The target is halocyanin from Halobacteria, possibly a single domain of it.

Target sequence: MERRQLLKTTGLLTTGGVIGLAGCSSAEDNGSNRTNTREPNTVLMITEGGEYYFDPIGLFVEPGETVTFEIRGGRHSATAYTEEATSASVTRIPVGADSFNSGTLNAQGATFEHTFETAGTYDYFCIPHKTIGMVGRIVVGEPGGPAQGSMPPDGSVPESQTIVNQGSVSYEDFTG

Starting minibinder: SLEKVFLDFQDKFGYAYKNKELGKYYYDKYKKYYDYYKKQKLSKKEEEMLNNIKFMLEDLEEKL

All structures and binding effects described here are inferred by computation, not measured.

## Variant 1

Q: What does A16G, in the binder's helix 1, do?

A: It is predicted to be neutral, and the starting design remains the running best. Neither alanine nor glycine makes steady contact with the target here, so the lost methyl group probably matters little to the interface.

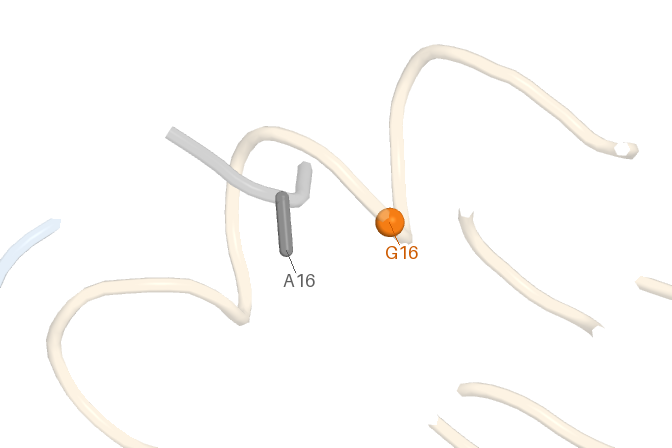
A16G, with no target residue near enough to draw; close-ups show old side chains in gray, new ones in orange and target residues in blue. The close-ups each come from a single predicted structure, whose polar contacts are dashed; the description keeps to bonds found in a majority of the models.

## Variant 2

Q: How does E48H, in helix 3, fare?

A: It comes out behind in the prediction and is dropped. E48 only grazes the target's N101 and G103, yet with histidine the binder cannot be placed reliably. Such faint contacts do not explain the loss.

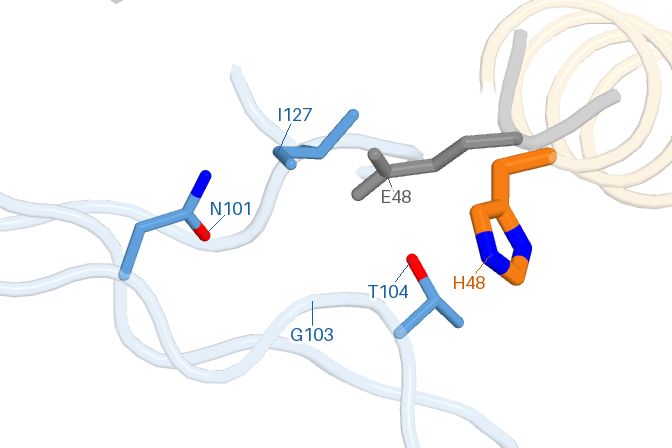
E48H beside target residues N101, G103, T104 and I127.

## Variant 3

Q: What happens when helix 1 receives F6N, L7W, G14P and Y17W together?

A: The variant is expected to be a much weaker binder and is discarded. In the running best, F6 rests on target I127, L7 on target S87, and G14's backbone hydrogen-bonds to target T131. Y17 hydrogen-bonds to target Y52 and lies against it and I132. The variant has no dependable placement. Proline may disrupt the helix, but no single replacement can be blamed.

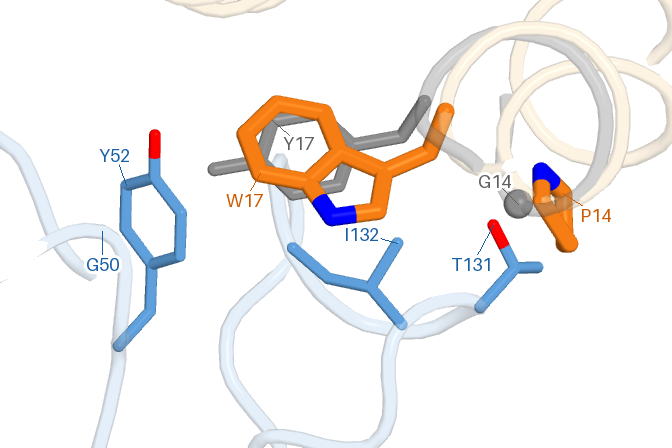
Y17W and G14P, overlaid on the earlier pose, with target G50, Y52, T131 and I132.

## Variant 4

Q: What about F6I by itself?

A: It is predicted to be strongly deleterious and is not kept. F6 lies against target I127, whereas isoleucine leaves the docking uncertain. Both are hydrophobic, so the ring's reach or flat shape probably matters.

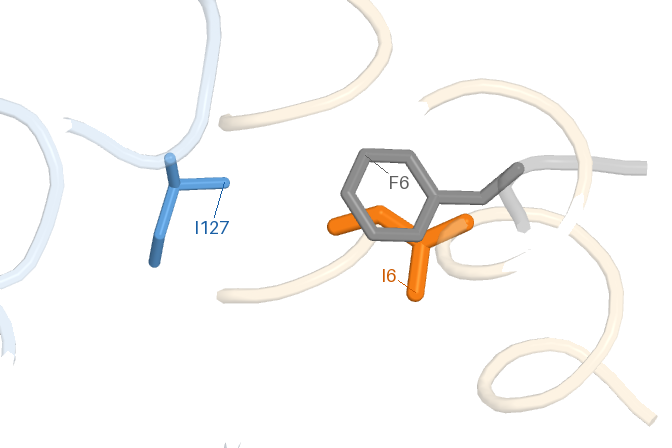
F6I next to target I127.

## Variant 5

Q: How does the combination of Q10H, K18Y, N52D and D59E compare?

A: It comes out far behind in the prediction, so the running best stands. Binder Q10 hydrogen-bonds to target I127's backbone and, through its own backbone, to T131. Binder N52 hydrogen-bonds to target T104 and touches I127, D59 engages target Y52, R75 and H129, and K18 has no steady partner. No clear binding arrangement emerges for the variant, and the responsible replacement cannot be singled out.

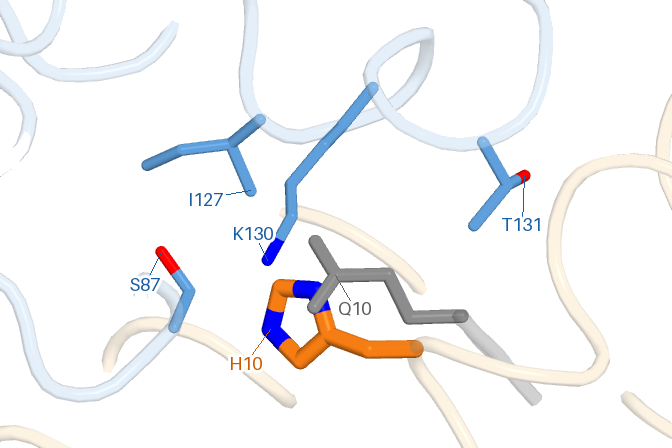
Q10H among target S87, I127, K130 and T131.

## Variant 6

Q: What is the effect of E48L, in helix 3?

A: The variant is predicted to bind more weakly and is set aside. Glutamate's light touch on target N101 and G103 gives way to an unresolved complex, as with histidine. Both replacements remove a negative charge, which may matter, though the contacts do not show why.

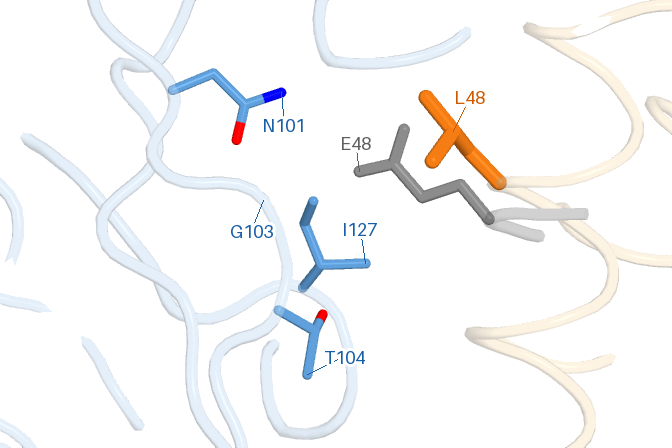
E48L near target N101, G103, T104 and I127.

## Variant 7

Q: How does F55Q, in helix 3, turn out?

A: It is predicted to be deleterious and is dropped. F55 covers target R75, T104 and N106, while glutamine yields no trustworthy model of the complex. A long, flexible polar side chain probably supplies too little nonpolar surface for this patch.

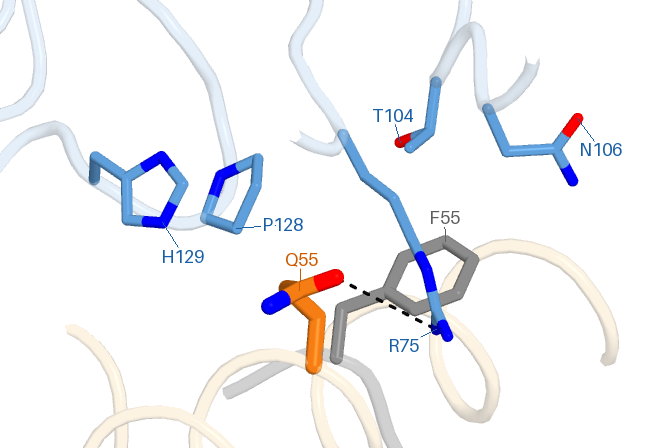
F55Q with target R75, T104, N106, P128 and H129.

## Variant 8

Q: What if the replacement is F55T?

A: It comes out about level in the prediction, leaving the running best unchanged. Threonine keeps the contacts with target R75 and T104 and trades N106 for P128. An aromatic ring therefore seems dispensable, perhaps because a compact, branched side chain compensates by meeting the proline.

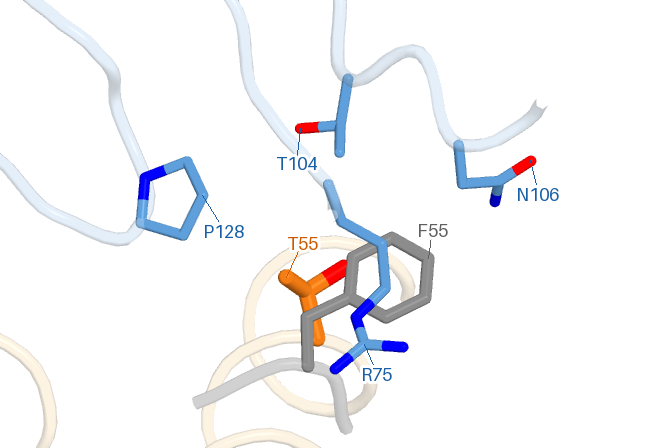
F55T with target R75, T104, N106 and P128.

## Variant 9

Q: What does Q10N, in helix 1, change?

A: It is predicted to be neutral and is not adopted. The shorter amide still hydrogen-bonds to target I127's backbone, and the residue's own backbone still bonds to target T131. Binder F6 gains contact with target S87, without evident benefit.

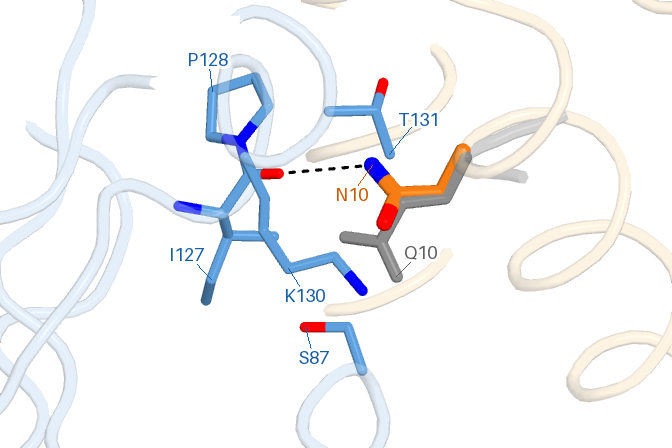
Q10N with target S87, I127, P128, K130 and T131.

## Variant 10

Q: What follows from D59W, in helix 3?

A: The variant is expected to be a far weaker binder and is discarded. D59 forms a salt bridge with target R75, hydrogen-bonds to H129 and leans on Y52. With tryptophan, the binder's position is uncertain. A bulky, uncharged ring cannot form that salt bridge and may crowd the site.

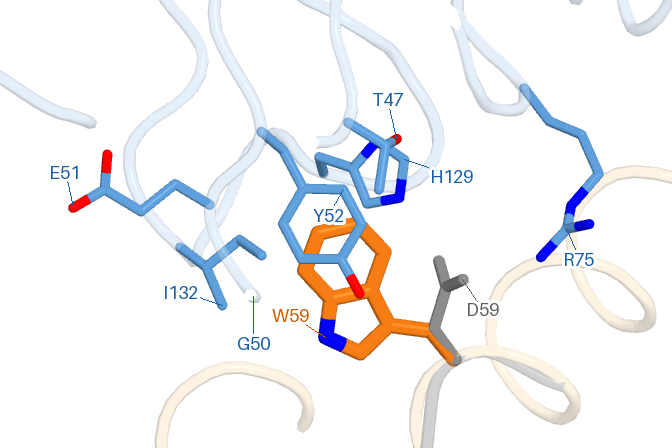
D59W, overlaid on the earlier pose, with target T47, G50, E51, Y52, R75, H129 and I132.

## Variant 11

Q: And how does D59N fare?

A: It comes out behind in the prediction and is not kept. Asparagine is nearly aspartate's size, yet no reliable docking remains. This suggests that the negative charge facing target R75 and H129 matters in itself.

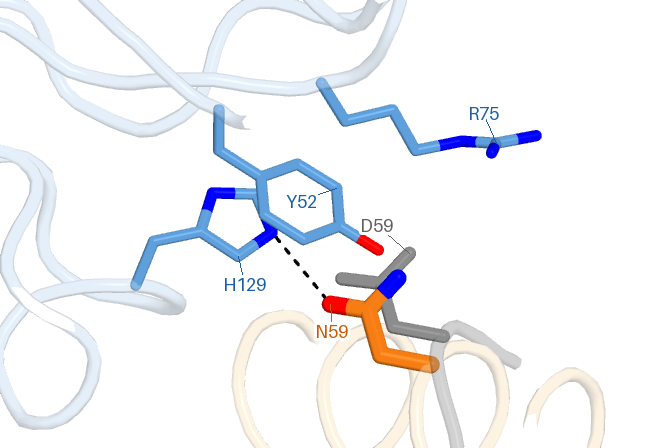
D59N facing target Y52, R75 and H129.

## Variant 12

Q: What do F6N, L7I, E48K and F55G do together?

A: They are predicted to be strongly deleterious, and none is retained. The original residues touch the target at I127 (F6), S87 (L7), N101 and G103 (E48, lightly), and R75, T104 and N106 (F55). The variant cannot be positioned with confidence. Losing both rings plausibly costs packing, but the individual effects are inseparable.

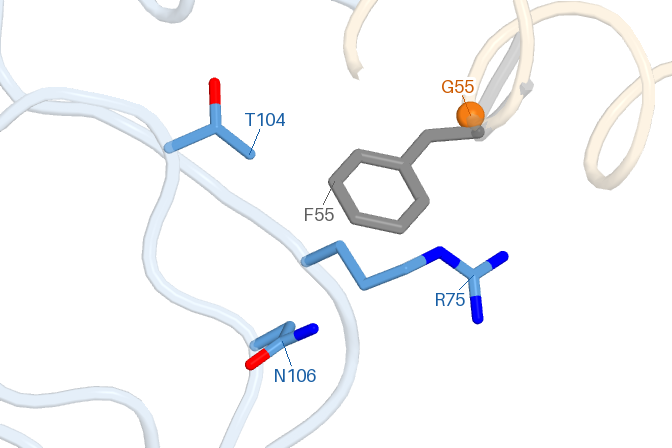
F55G, overlaid on the earlier pose, with target R75, T104 and N106.

## Variant 13

Q: How does helix 3 respond to E48K, F55L, E58Q and D59N?

A: The variant is predicted to bind much more weakly and is dropped, with no clear placement on the target. Binder E58 and D59 both form salt bridges with target R75, which neutral amides cannot do. That may contribute, but the simultaneous changes leave L55 and K48 unjudged individually.

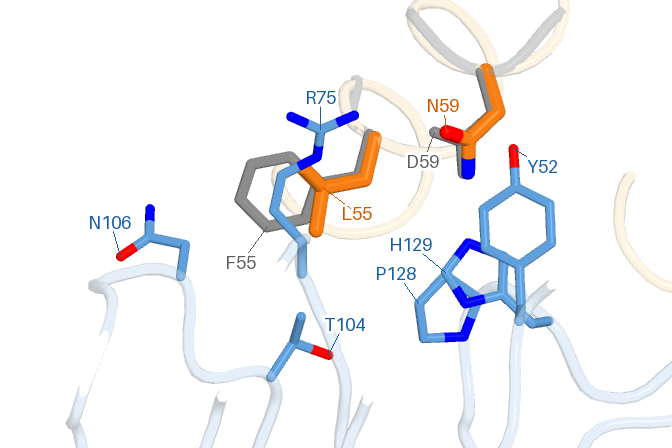
D59N and F55L, overlaid on the earlier pose, with target Y52, R75, T104, N106, P128 and H129.

## Variant 14

Q: What is the result of F55I alone?

A: The variant is expected to be a much stronger binder and becomes the running best. Like threonine, isoleucine keeps target R75 and T104 and exchanges N106 for P128. Both branch close to the backbone, which may suit this spot better than a flat ring or a long amide. Isoleucine is also wholly nonpolar, plausibly explaining its advantage over threonine.

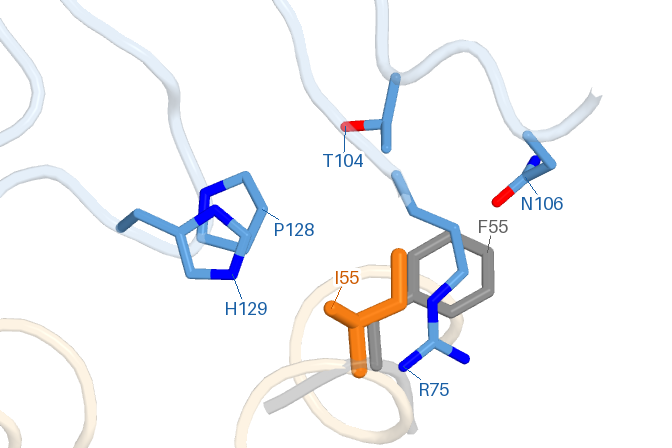
F55I with target R75, T104, N106, P128 and H129.

## Variant 15

Q: With I55 in place, what does M56Y do?

A: It comes out far behind in the prediction and is discarded. Binder M56 nestles against target P128, while tyrosine leaves the complex poorly defined. A rigid, wider ring may not fit where flexible methionine does.

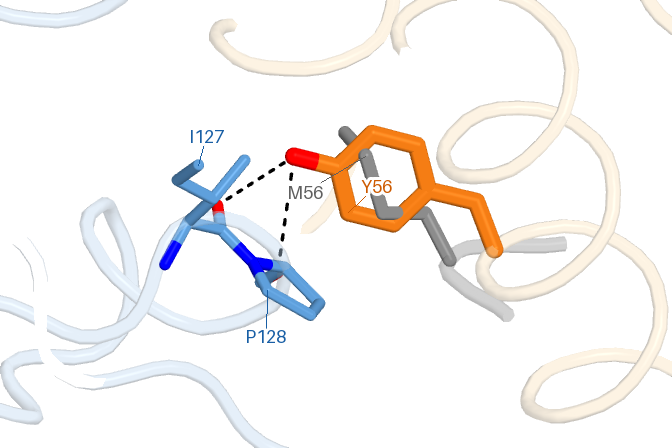
M56Y beside target I127 and P128.

## Variant 16

Q: How does N52D, in helix 3, fare alone?

A: It is predicted to be beneficial and joins I55 in the running best. Aspartate preserves the hydrogen bond to target T104 and the contact with I127. Elsewhere, binder Q10 gains a hydrogen bond to target K130, while L7 loses touch with target S87. A charged acceptor may bond more strongly to T104, though that is an inference. N52D also appeared in variant 5, showing how a combination can conceal a useful replacement.

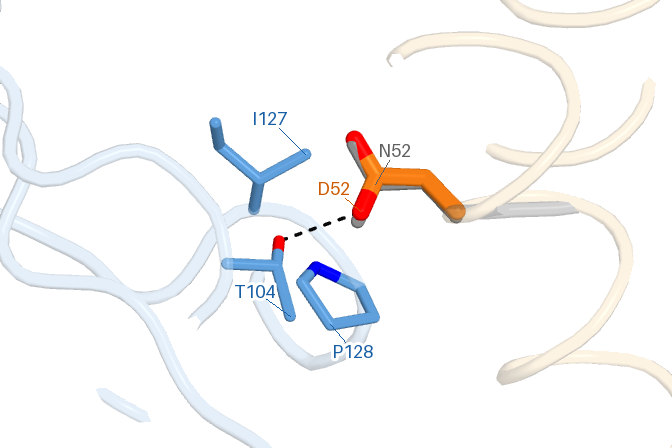
N52D with target T104, I127 and P128.

## Variant 17

Q: What happens with Q10N, D11N, K18Y and Q40E together?

A: The variant is predicted to bind more tightly, and the whole set enters the running best. Binder N10 keeps the hydrogen bonds to target I127, K130 and T131 but loses glutamine's packing against K130. Previously without steady partners, position 11 now brushes target K130 and T131, and position 18 rests on I132. Loop position 40 still makes no lasting contact, while F6 adds target T86 and S87. The extra packing may help, but no replacement earns individual credit.

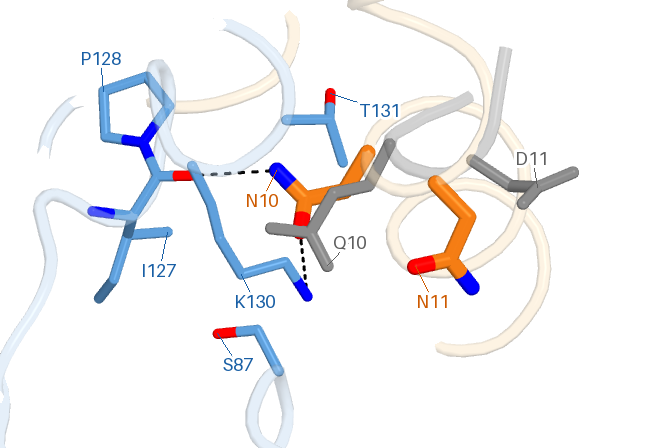
Q10N and D11N with target S87, I127, P128, K130 and T131.

## Variant 18

Q: How do N11D, E21K, M49L and I55F compare with the running best?

A: Together they come out far behind in the prediction and are not retained. Binder D11 grazes only target T131, losing K130; position 21, in helix 2, still has no steady contact; and L49 gains target T86. F55 trades target P128 back for N106. Undoing F55I is a likely contributor, given variant 14, but is not isolated here.

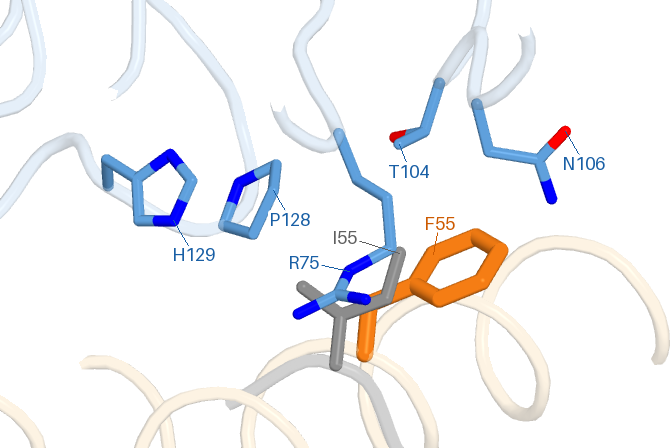
I55F with target R75, T104, N106, P128 and H129.

## What the target wants from a binder

The overall best is variant 17, carrying Q10N, D11N, K18Y, Q40E, N52D and F55I. It is expected to be a much stronger binder than the starting design, with a confidently modelled interface.

Final sequence: SLEKVFLDFNNKFGYAYYNKELGKYYYDKYKKYYDYYKKEKLSKKEEEMLNDIKIMLEDLEEKL

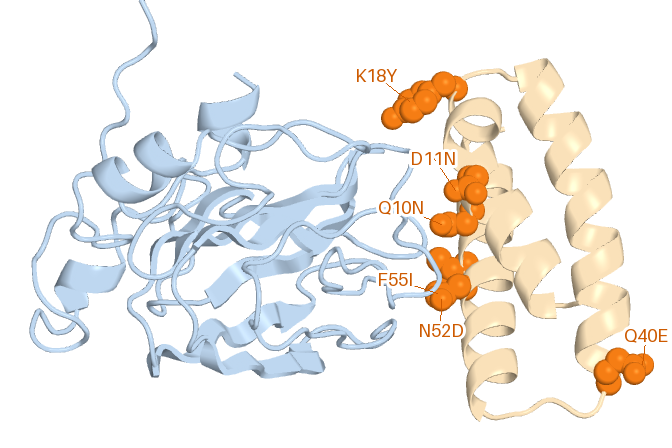
The final complex, with the target pale blue, the binder pale orange and side chains that differ from the start as orange spheres.

The predictions favor binder helices 1 and 3 lying across a site made mostly of target loops. On helix 3, they favor branched, nonpolar I55 against target R75, T104 and P128, with flexible M56 also on P128. Acidic side chains suit the polar partners: D52 for target T104, and D59 for target R75 and H129, with E58 also pairing with R75.

On helix 1, they favor F6's ring against target I127 and an amide, asparagine or glutamine, at position 10 to bond with I127's backbone. Less directly tested are E3 and L7 at target T86, G14's backbone at T131, and aromatic F13, Y17 and Y18 around I132, with Y17 also bonding to target Y52.

The predictions argue against isoleucine at binder position 6, glutamine at 55, tyrosine at 56, and asparagine or tryptophan at 59. They also disfavor histidine or leucine in place of E48, despite its faint contacts.